# Shaping an antibody against a monooxygenase helix

An arginine sits in a loop just past a helix, offering a positive charge at the edge of a patch of alanines, leucines and polar side chains. This is our site, on an antibiotic biosynthesis monooxygenase from Novosphingobium.

Here is the target: MILVIGTFRIPPENLALALPLAERVVHATRAEDGCIAYSYAQDLLDPGLIHVSEKWRDRAALDAHFKTAHMQAWITERASLALHDRAIRVFESDEGVAV

And here is our starting antibody Fv: VH: EVQLVESGGGLIQPGGSLRLSCVVSGFTLSSYAMSWIRQAPGKGLEWVSVILGTGITRYADSVKGRFTISRDSSQNTLYLQMNSLRAEDTAVYYCARLKGGDTAWGQGTLVTVSS VL: DIQMTQSPSPLSASVGDRVTITCQASQDIIRVLNWYQQKPGKAPKLLIHDASSLQAGVPSRFSGSGSGTDFTFTISSLQPEDIATYYCQQLDYLPFTFGGGTKVEIK

Folding the sequences together gives this model.
Amino acid sequence: MILVIGTFRIPPENLALALPLAERVVHATRAEDGCIAYSYAQDLLDPGLIHVSEKWRDRAALDAHFKTAHMQAWITERASLALHDRAIRVFESDEGVAV
Amino acid sequence: EVQLVESGGGLIQPGGSLRLSCVVSGFTLSSYAMSWIRQAPGKGLEWVSVILGTGITRYADSVKGRFTISRDSSQNTLYLQMNSLRAEDTAVYYCARLKGGDTAWGQGTLVTVSS
Amino acid sequence: DIQMTQSPSPLSASVGDRVTITCQASQDIIRVLNWYQQKPGKAPKLLIHDASSLQAGVPSRFSGSGSGTDFTFTISSLQPEDIATYYCQQLDYLPFTFGGGTKVEIK
């Protein structure tokens, strides 16, 4: 199982434009084969800081995700809206245990 | 069949204005990011502007404030309004659909800015 | 701006040779890089997107690899119709900058 965890930043002046586009890519990604969980969340204390939490069945599913039309469109959109300071890491993990 | 056909190029004096058109067929214009890219004679490629499917626009610093990208989806046409033209704007201007397996370029239209 | 340094330029090779062109980004662009072919008097044609994904209808002798800052474009066996100028372009950050181009010639 693959976990993708991290953050990126949206400039304040682009936040109103970027959030609907981020929502659209999240919706499309959740329908992909091998996507177990996919979420972008605004930080409670810093609305320009976006937390990324993803869970994928395997590396092949994650690799296929980057080739989708919605992810390719999102890459152009995020570049055009100056999303920056990407600090996102990929981890191999088991399912974990409930707490 | 995807096609992009540019027009509106020509000879213009410095300070003049021109509007380029790119008529598209074979795809829905507002479903893709569309770009203008230029190539000065004997030089490399330079990105000029992009319009996203949502209508959001961005520009290279060299043209910001002078050029305006727009579209008319009912006419399947992308535009580049070029104002306050300079000699360094002389180039072949291409329209392009960005990214994906169906990415295509037009054949270009020449803009010459000269006294 | 992200600088895209492309080499070699120009390049001369014989039919059947393996041709390698490199592109170096001034900062990490993950894999958000395209390769284009431009023949004289023609518009550029996309060959490879996302560093390594071959466009439909593009011959399998063309390939791309790399991530981060260092990218490679390869023609496994040069054909006469491959005479062109090749460009890389990054699309991770505005402006979407191109490499300077590599003109490939038959010697």

Every structure and change in binding here is a model's prediction, never an observation. Numbering runs sequentially along each chain; antibody residues carry VH or VL, and the others are the target's.

At the outset, VH CDR-H2 lies against Leu17, Glu77, Ser80 and Leu81, and CDR-H3 meets Gln72. VL covers Ile75, Ala79 and Ser80, and reaches Arg78 and Arg86.

## VH L52I, R58K, K99L and VL D92Y

Our first variant, VH L52I, R58K and K99L with VL D92Y, ranks far worse than the start. The model cannot place it reliably, so we have only the old contacts. VL Asp92 forms salt bridges with Arg78 and Arg86, which tyrosine cannot do, and VH Arg58 hydrogen-bonds to the Ser80 backbone. Disturbing either could be costly.

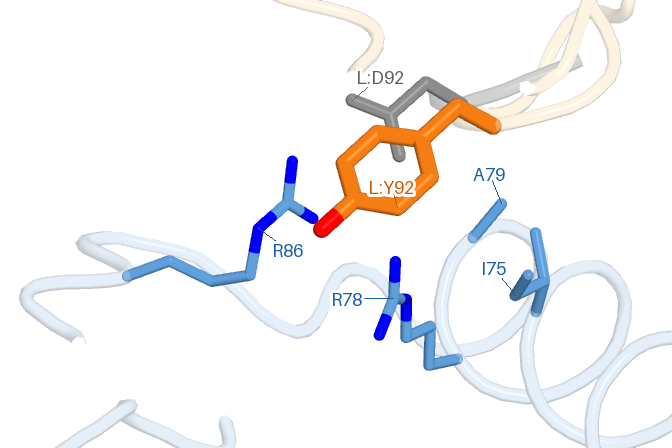
VL D92Y, laid onto the earlier design's pose near Arg78 and Arg86, with the old side chain gray, the new one orange and the target's residues blue. Throughout, dashed lines are the polar contacts of just the one model drawn; the text counts only contacts that most of the models share.

## VL R31M, D92N, Y93D

VL R31M, D92N and Y93D together are strongly disfavored by the calculation, and yield no dependable structure. Asparagine keeps the shape of VL Asp92 without its charge. Perhaps a carboxylate next door cannot stand in, though the other replacements may also hurt.

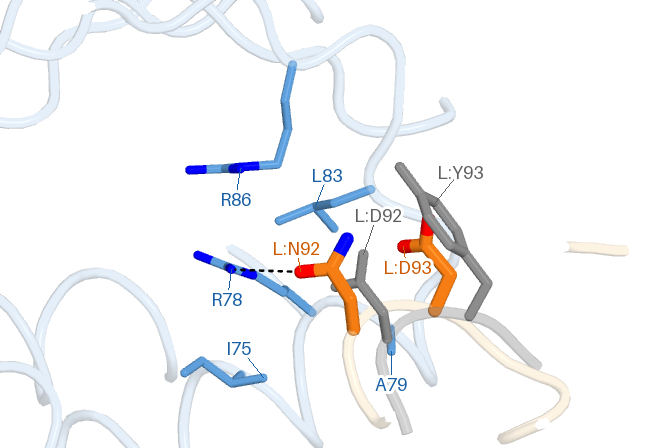
VL D92N and Y93D, with Arg78, Ala79, Leu83 and Arg86.

## VH L52R, R58Y, K99R and VL I30L

Combining VH L52R, R58Y and K99R with VL I30L is predicted to be very harmful, and the docking is uncertain. VH Leu52 rests against Glu77 and Ser80, where arginine may be too long, and the VH Arg58 side chain is gone again.

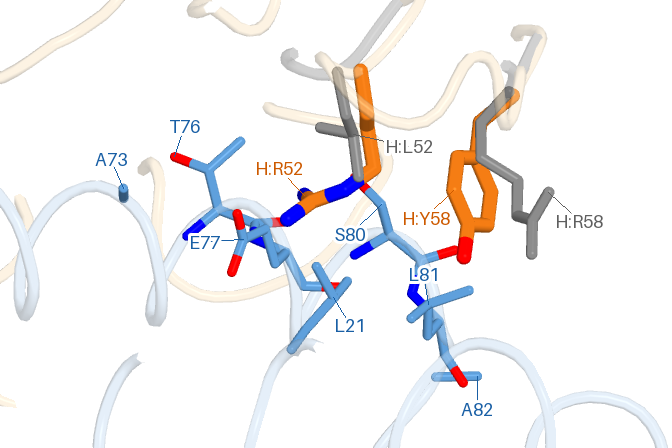
VH L52R and R58Y, laid onto the earlier design's pose near Glu77 and Ser80.

## VH D102E and VL I30D

With VH D102E and VL I30D, the variant ranks better and becomes the running best. VH 102 has no lasting target contact either way. In CDR-L1, VL Ile30 lay against Arg86, while aspartate only grazes it; VL Arg31 and Asp50 now settle against Phe66. Extra negative charge near the arginines may help, but no new salt bridge appears.

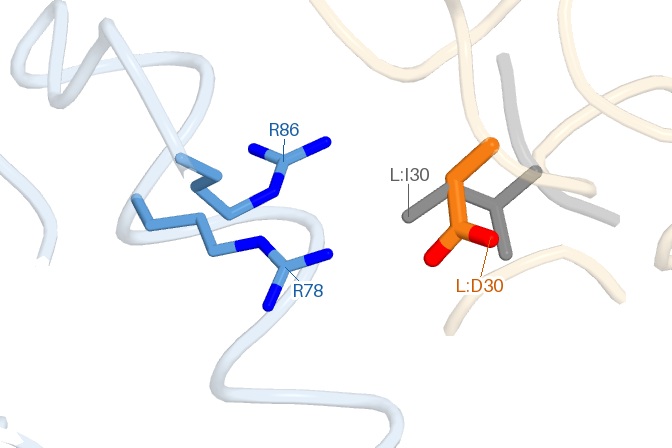
VL I30D, with Arg78 and Arg86.

## VH L98F, K99H and VL Y93L

VH L98F and K99H plus VL Y93L make the antibody less likely to bind, by the model. VH Phe98 skims Thr76 as leucine did, VH His99 meets Ala69 and Gln72, and VL Leu93 finds Ala82. But CDR-H2 loses packing on Ser80 and Leu81, along with the VH Arg58 hydrogen bond, which may outweigh the gains.

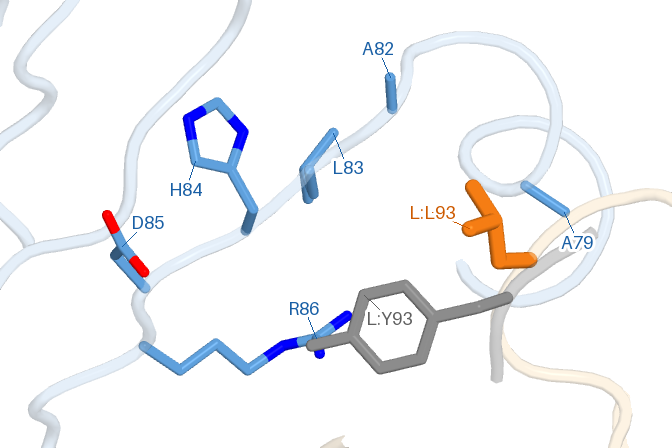
VL Y93L, with Ala79, Ala82 and Leu83.

## VH L52V, T54D, K99Q and VL D92E

Next, VH L52V, T54D and K99Q with VL D92E rank worse. VL Glu92 keeps both arginines engaged, and VH Asp54 adds a salt bridge to Arg24. However, VH Val52 lets go of Ser80, VH Gln99 only brushes the helix, and the Phe66 packing and VH Gly101's backbone bond to Gln72 disappear. Added salt bridges apparently need not compensate for such losses.

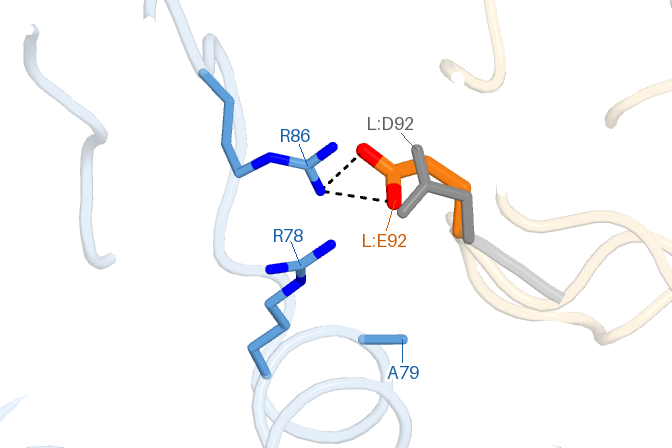
VL D92E, with Arg78, Ala79 and Arg86.

## VH G100L and VL D92Q, F96V

The calculation heavily disfavors VH G100L with VL D92Q and F96V, finding no trustworthy arrangement. Glutamine neutralizes VL 92, valine shrinks the side chain covering Ala79, and leucine adds bulk near Gln72 and Thr76. Any of these could be responsible.

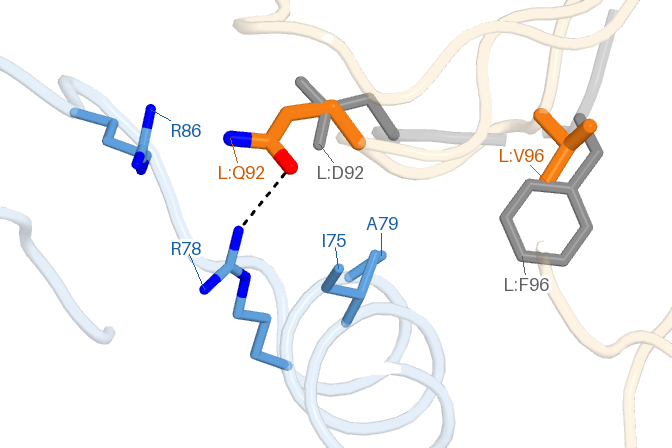
VL D92Q and F96V, with Arg78, Ala79 and Arg86.

## VH K99Q and VL R31F, D92E, F96W

VH K99Q with VL R31F, D92E and F96W is predicted to be helpful, and we carry the whole set forward. VL Phe31 spans Phe66 and Ile75, the larger VL Trp96 covers Thr76 as well as Ala79, and VH Gln99 lies against Gln72 and Ala73. VL Glu92 pairs with Arg78, VL Asp30 with Arg86, and the VH Leu98 backbone bonds to Thr76.

K99Q and D92E also appeared in a losing variant, so the aromatic rings are tempting explanations, but neither is tested alone.

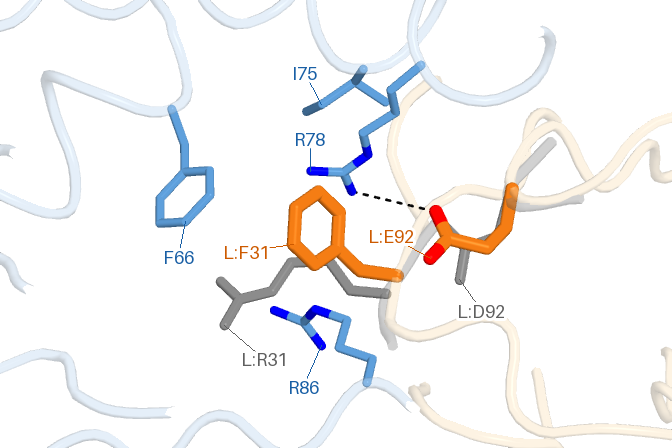
VL D92E and R31F, with Phe66, Ile75, Arg78 and Arg86.

## VH I56L and VL L94K

The pair VH I56L and VL L94K ranks far below the running best, with no reliable placement. VL Leu94 covers Ala79 and Ser80, probably a poor home for a charge. Leucine at VH 56 also changes the branching against Leu17.

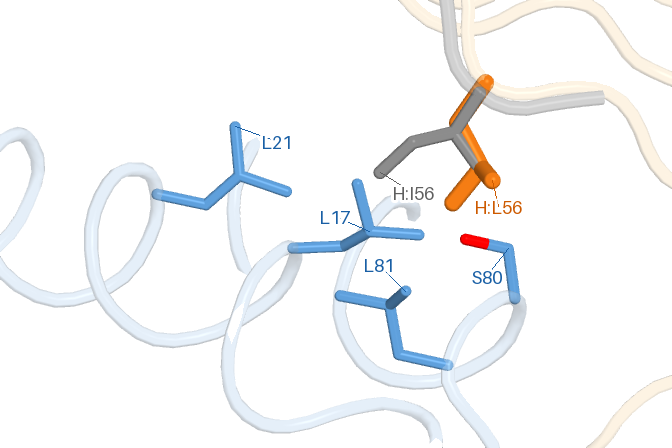
VH I56L, with Leu17, Leu21 and Leu81.

## VH L98A and VL Y93F

By the model, VH L98A with VL Y93F is less likely to bind. The VH 98 backbone still bonds to Thr76, and VL 93 still grazes Leu83, so the contacts do not explain the drop.

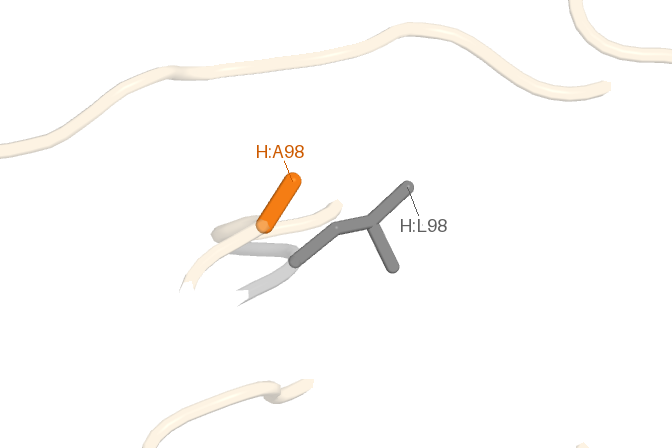
VH L98A, with no target residue close enough to be drawn.

## VH I56R and VL L91K, L94I

VH I56R with VL L91K and L94I is disfavored by the calculation. VH Arg56 trades Leu17 packing for a salt bridge to Glu77 and a hydrogen bond to Ser80. VL Lys91 bonds to Thr76, and VL Ile94 adds a backbone bond to Ala79. Yet the bonds from VH Arg58 and Leu98 vanish, so the new polar contacts may merely displace better ones.

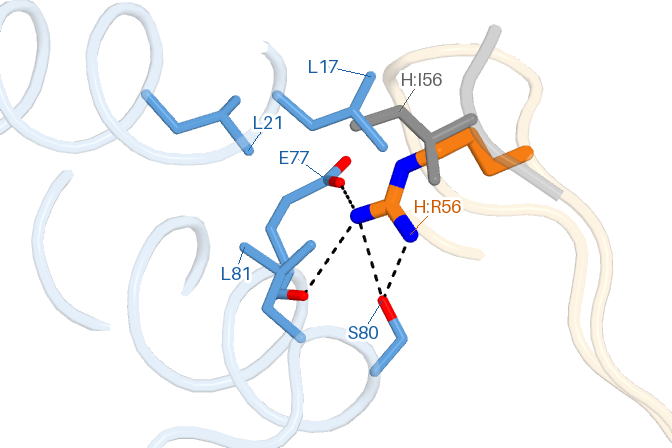
VH I56R, with Leu17, Glu77 and Ser80.

## VH L29V, L52V, G55V

Three valines, VH L29V, L52V and G55V, rank better and give us a new running best. VH Val52 adds Leu21 to its Glu77 and Ser80 contacts, VH Val55 edges toward Leu17, and VH 29 stays off the target. VL Tyr93 gains His84 while VL Leu94 releases Ser80. CDR-H2 may fit the leucines more snugly, although L52V did not reach Leu21 in its earlier, losing combination.

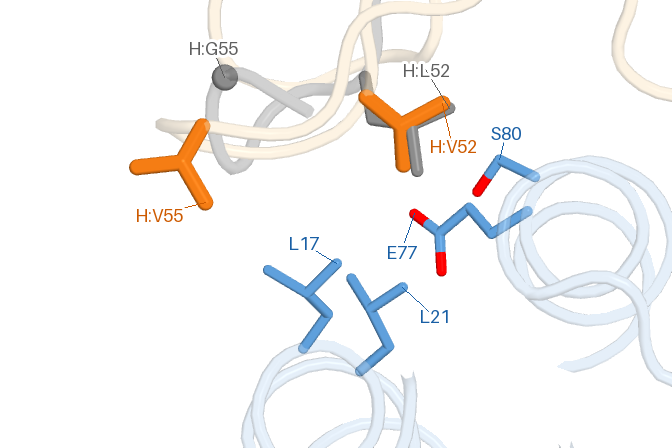
VH L52V and G55V, with Leu17, Leu21, Glu77 and Ser80.

## VH R58Y, L98I, Q99Y and VL L91F

VH R58Y, L98I and Q99Y with VL L91F leave the antibody much less likely to bind, by the model. VH Tyr58 bonds to Asn14, VH Tyr99 to Glu77, and VL Phe91 meets Ile75. Meanwhile the hydrogen bonds to the Ser80 backbone and Thr76 go, and VH Val52 slides from Leu21 and Glu77 to Leu81. The bulkier rings may push the loops out of position.

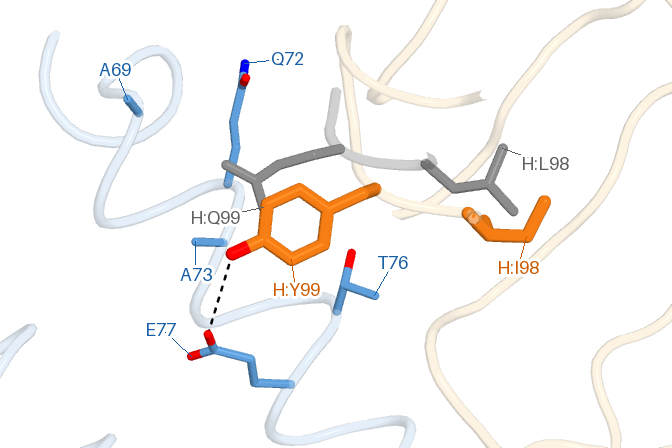
VH Q99Y and L98I, with Gln72, Ala73, Thr76 and Glu77.

## VH V52L, I56T

Making VH V52L and I56T is predicted to be very harmful. The former gives up Leu21, the latter Leu17, and both turn to Leu81, while VH Arg58 stops packing against Ser80. Leu81 seems a poor substitute for those two leucines.

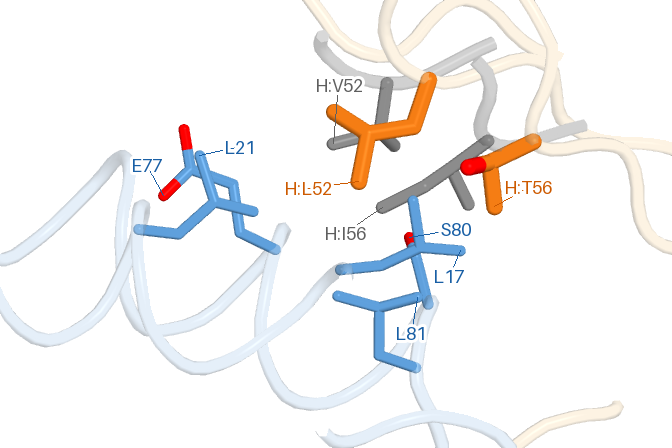
VH V52L and I56T, with Leu17, Leu21 and Leu81.

## VH I56Y, E102G and VL D30L, L91N

VH I56Y and E102G with VL D30L and L91N rank far worse, and the model settles on no clear complex. Leucine cannot keep VL Asp30's salt bridge to Arg86, and tyrosine may crowd Leu17, but we cannot apportion the blame.

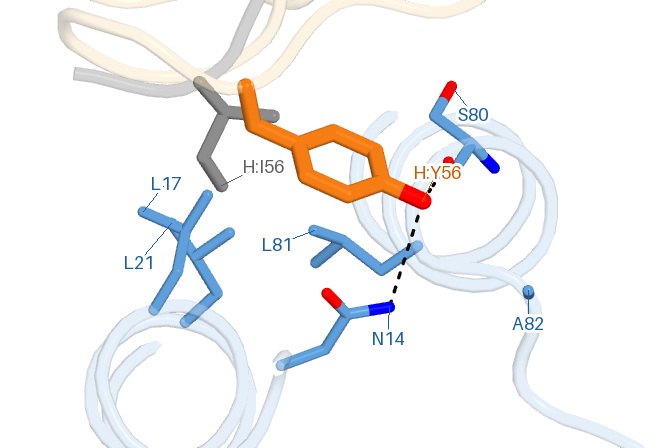
VH I56Y, with Leu17, Leu21 and Leu81.

## What this target asks of a binder

The best design overall carries VH L29V, L52V, G55V, K99Q and D102E, with VL I30D, R31F, D92E and F96W. It ranks far better than the start, and its predicted interface is confident.

Its sequence is: VH: EVQLVESGGGLIQPGGSLRLSCVVSGFTVSSYAMSWIRQAPGKGLEWVSVIVGTVITRYADSVKGRFTISRDSSQNTLYLQMNSLRAEDTAVYYCARLQGGETAWGQGTLVTVSS VL: DIQMTQSPSPLSASVGDRVTITCQASQDIDFVLNWYQQKPGKAPKLLIHDASSLQAGVPSRFSGSGSGTDFTFTISSLQPEDIATYYCQQLEYLPWTFGGGTKVEIK

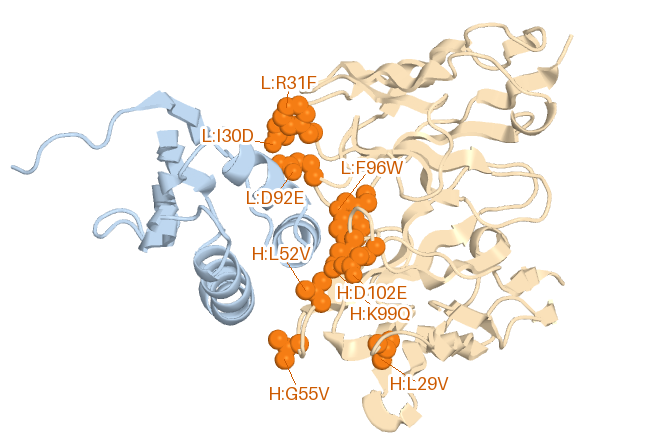
The whole final complex, with the target pale blue, the binder pale orange and side chains that differ from the start as orange spheres.

The predictions favor acids at VL 92 and 30, facing Arg78 and Arg86; here VL Glu92 bridges both. They favor nonpolar cover along the helix: VL Val32 on Ile75, VL Leu94 on Ala79, and VL Trp96 on Thr76 and Ala79. In CDR-H2, compact branched side chains, VH Val52 and Ile56, suit Leu21 and Leu17. VH Arg58 holds the Ser80 backbone, while VH Gln99 packs along the helix and the VH Leu98 and Gly101 backbones bond to Thr76 and Gln72.

The predictions argue against neutralizing VL 92, putting a charge at VL 94, or replacing VH Ile56, Arg58 or Leu98, though each is tested only alongside other replacements. Above all, they discourage adding contacts at the expense of the established packing and backbone hydrogen bonds.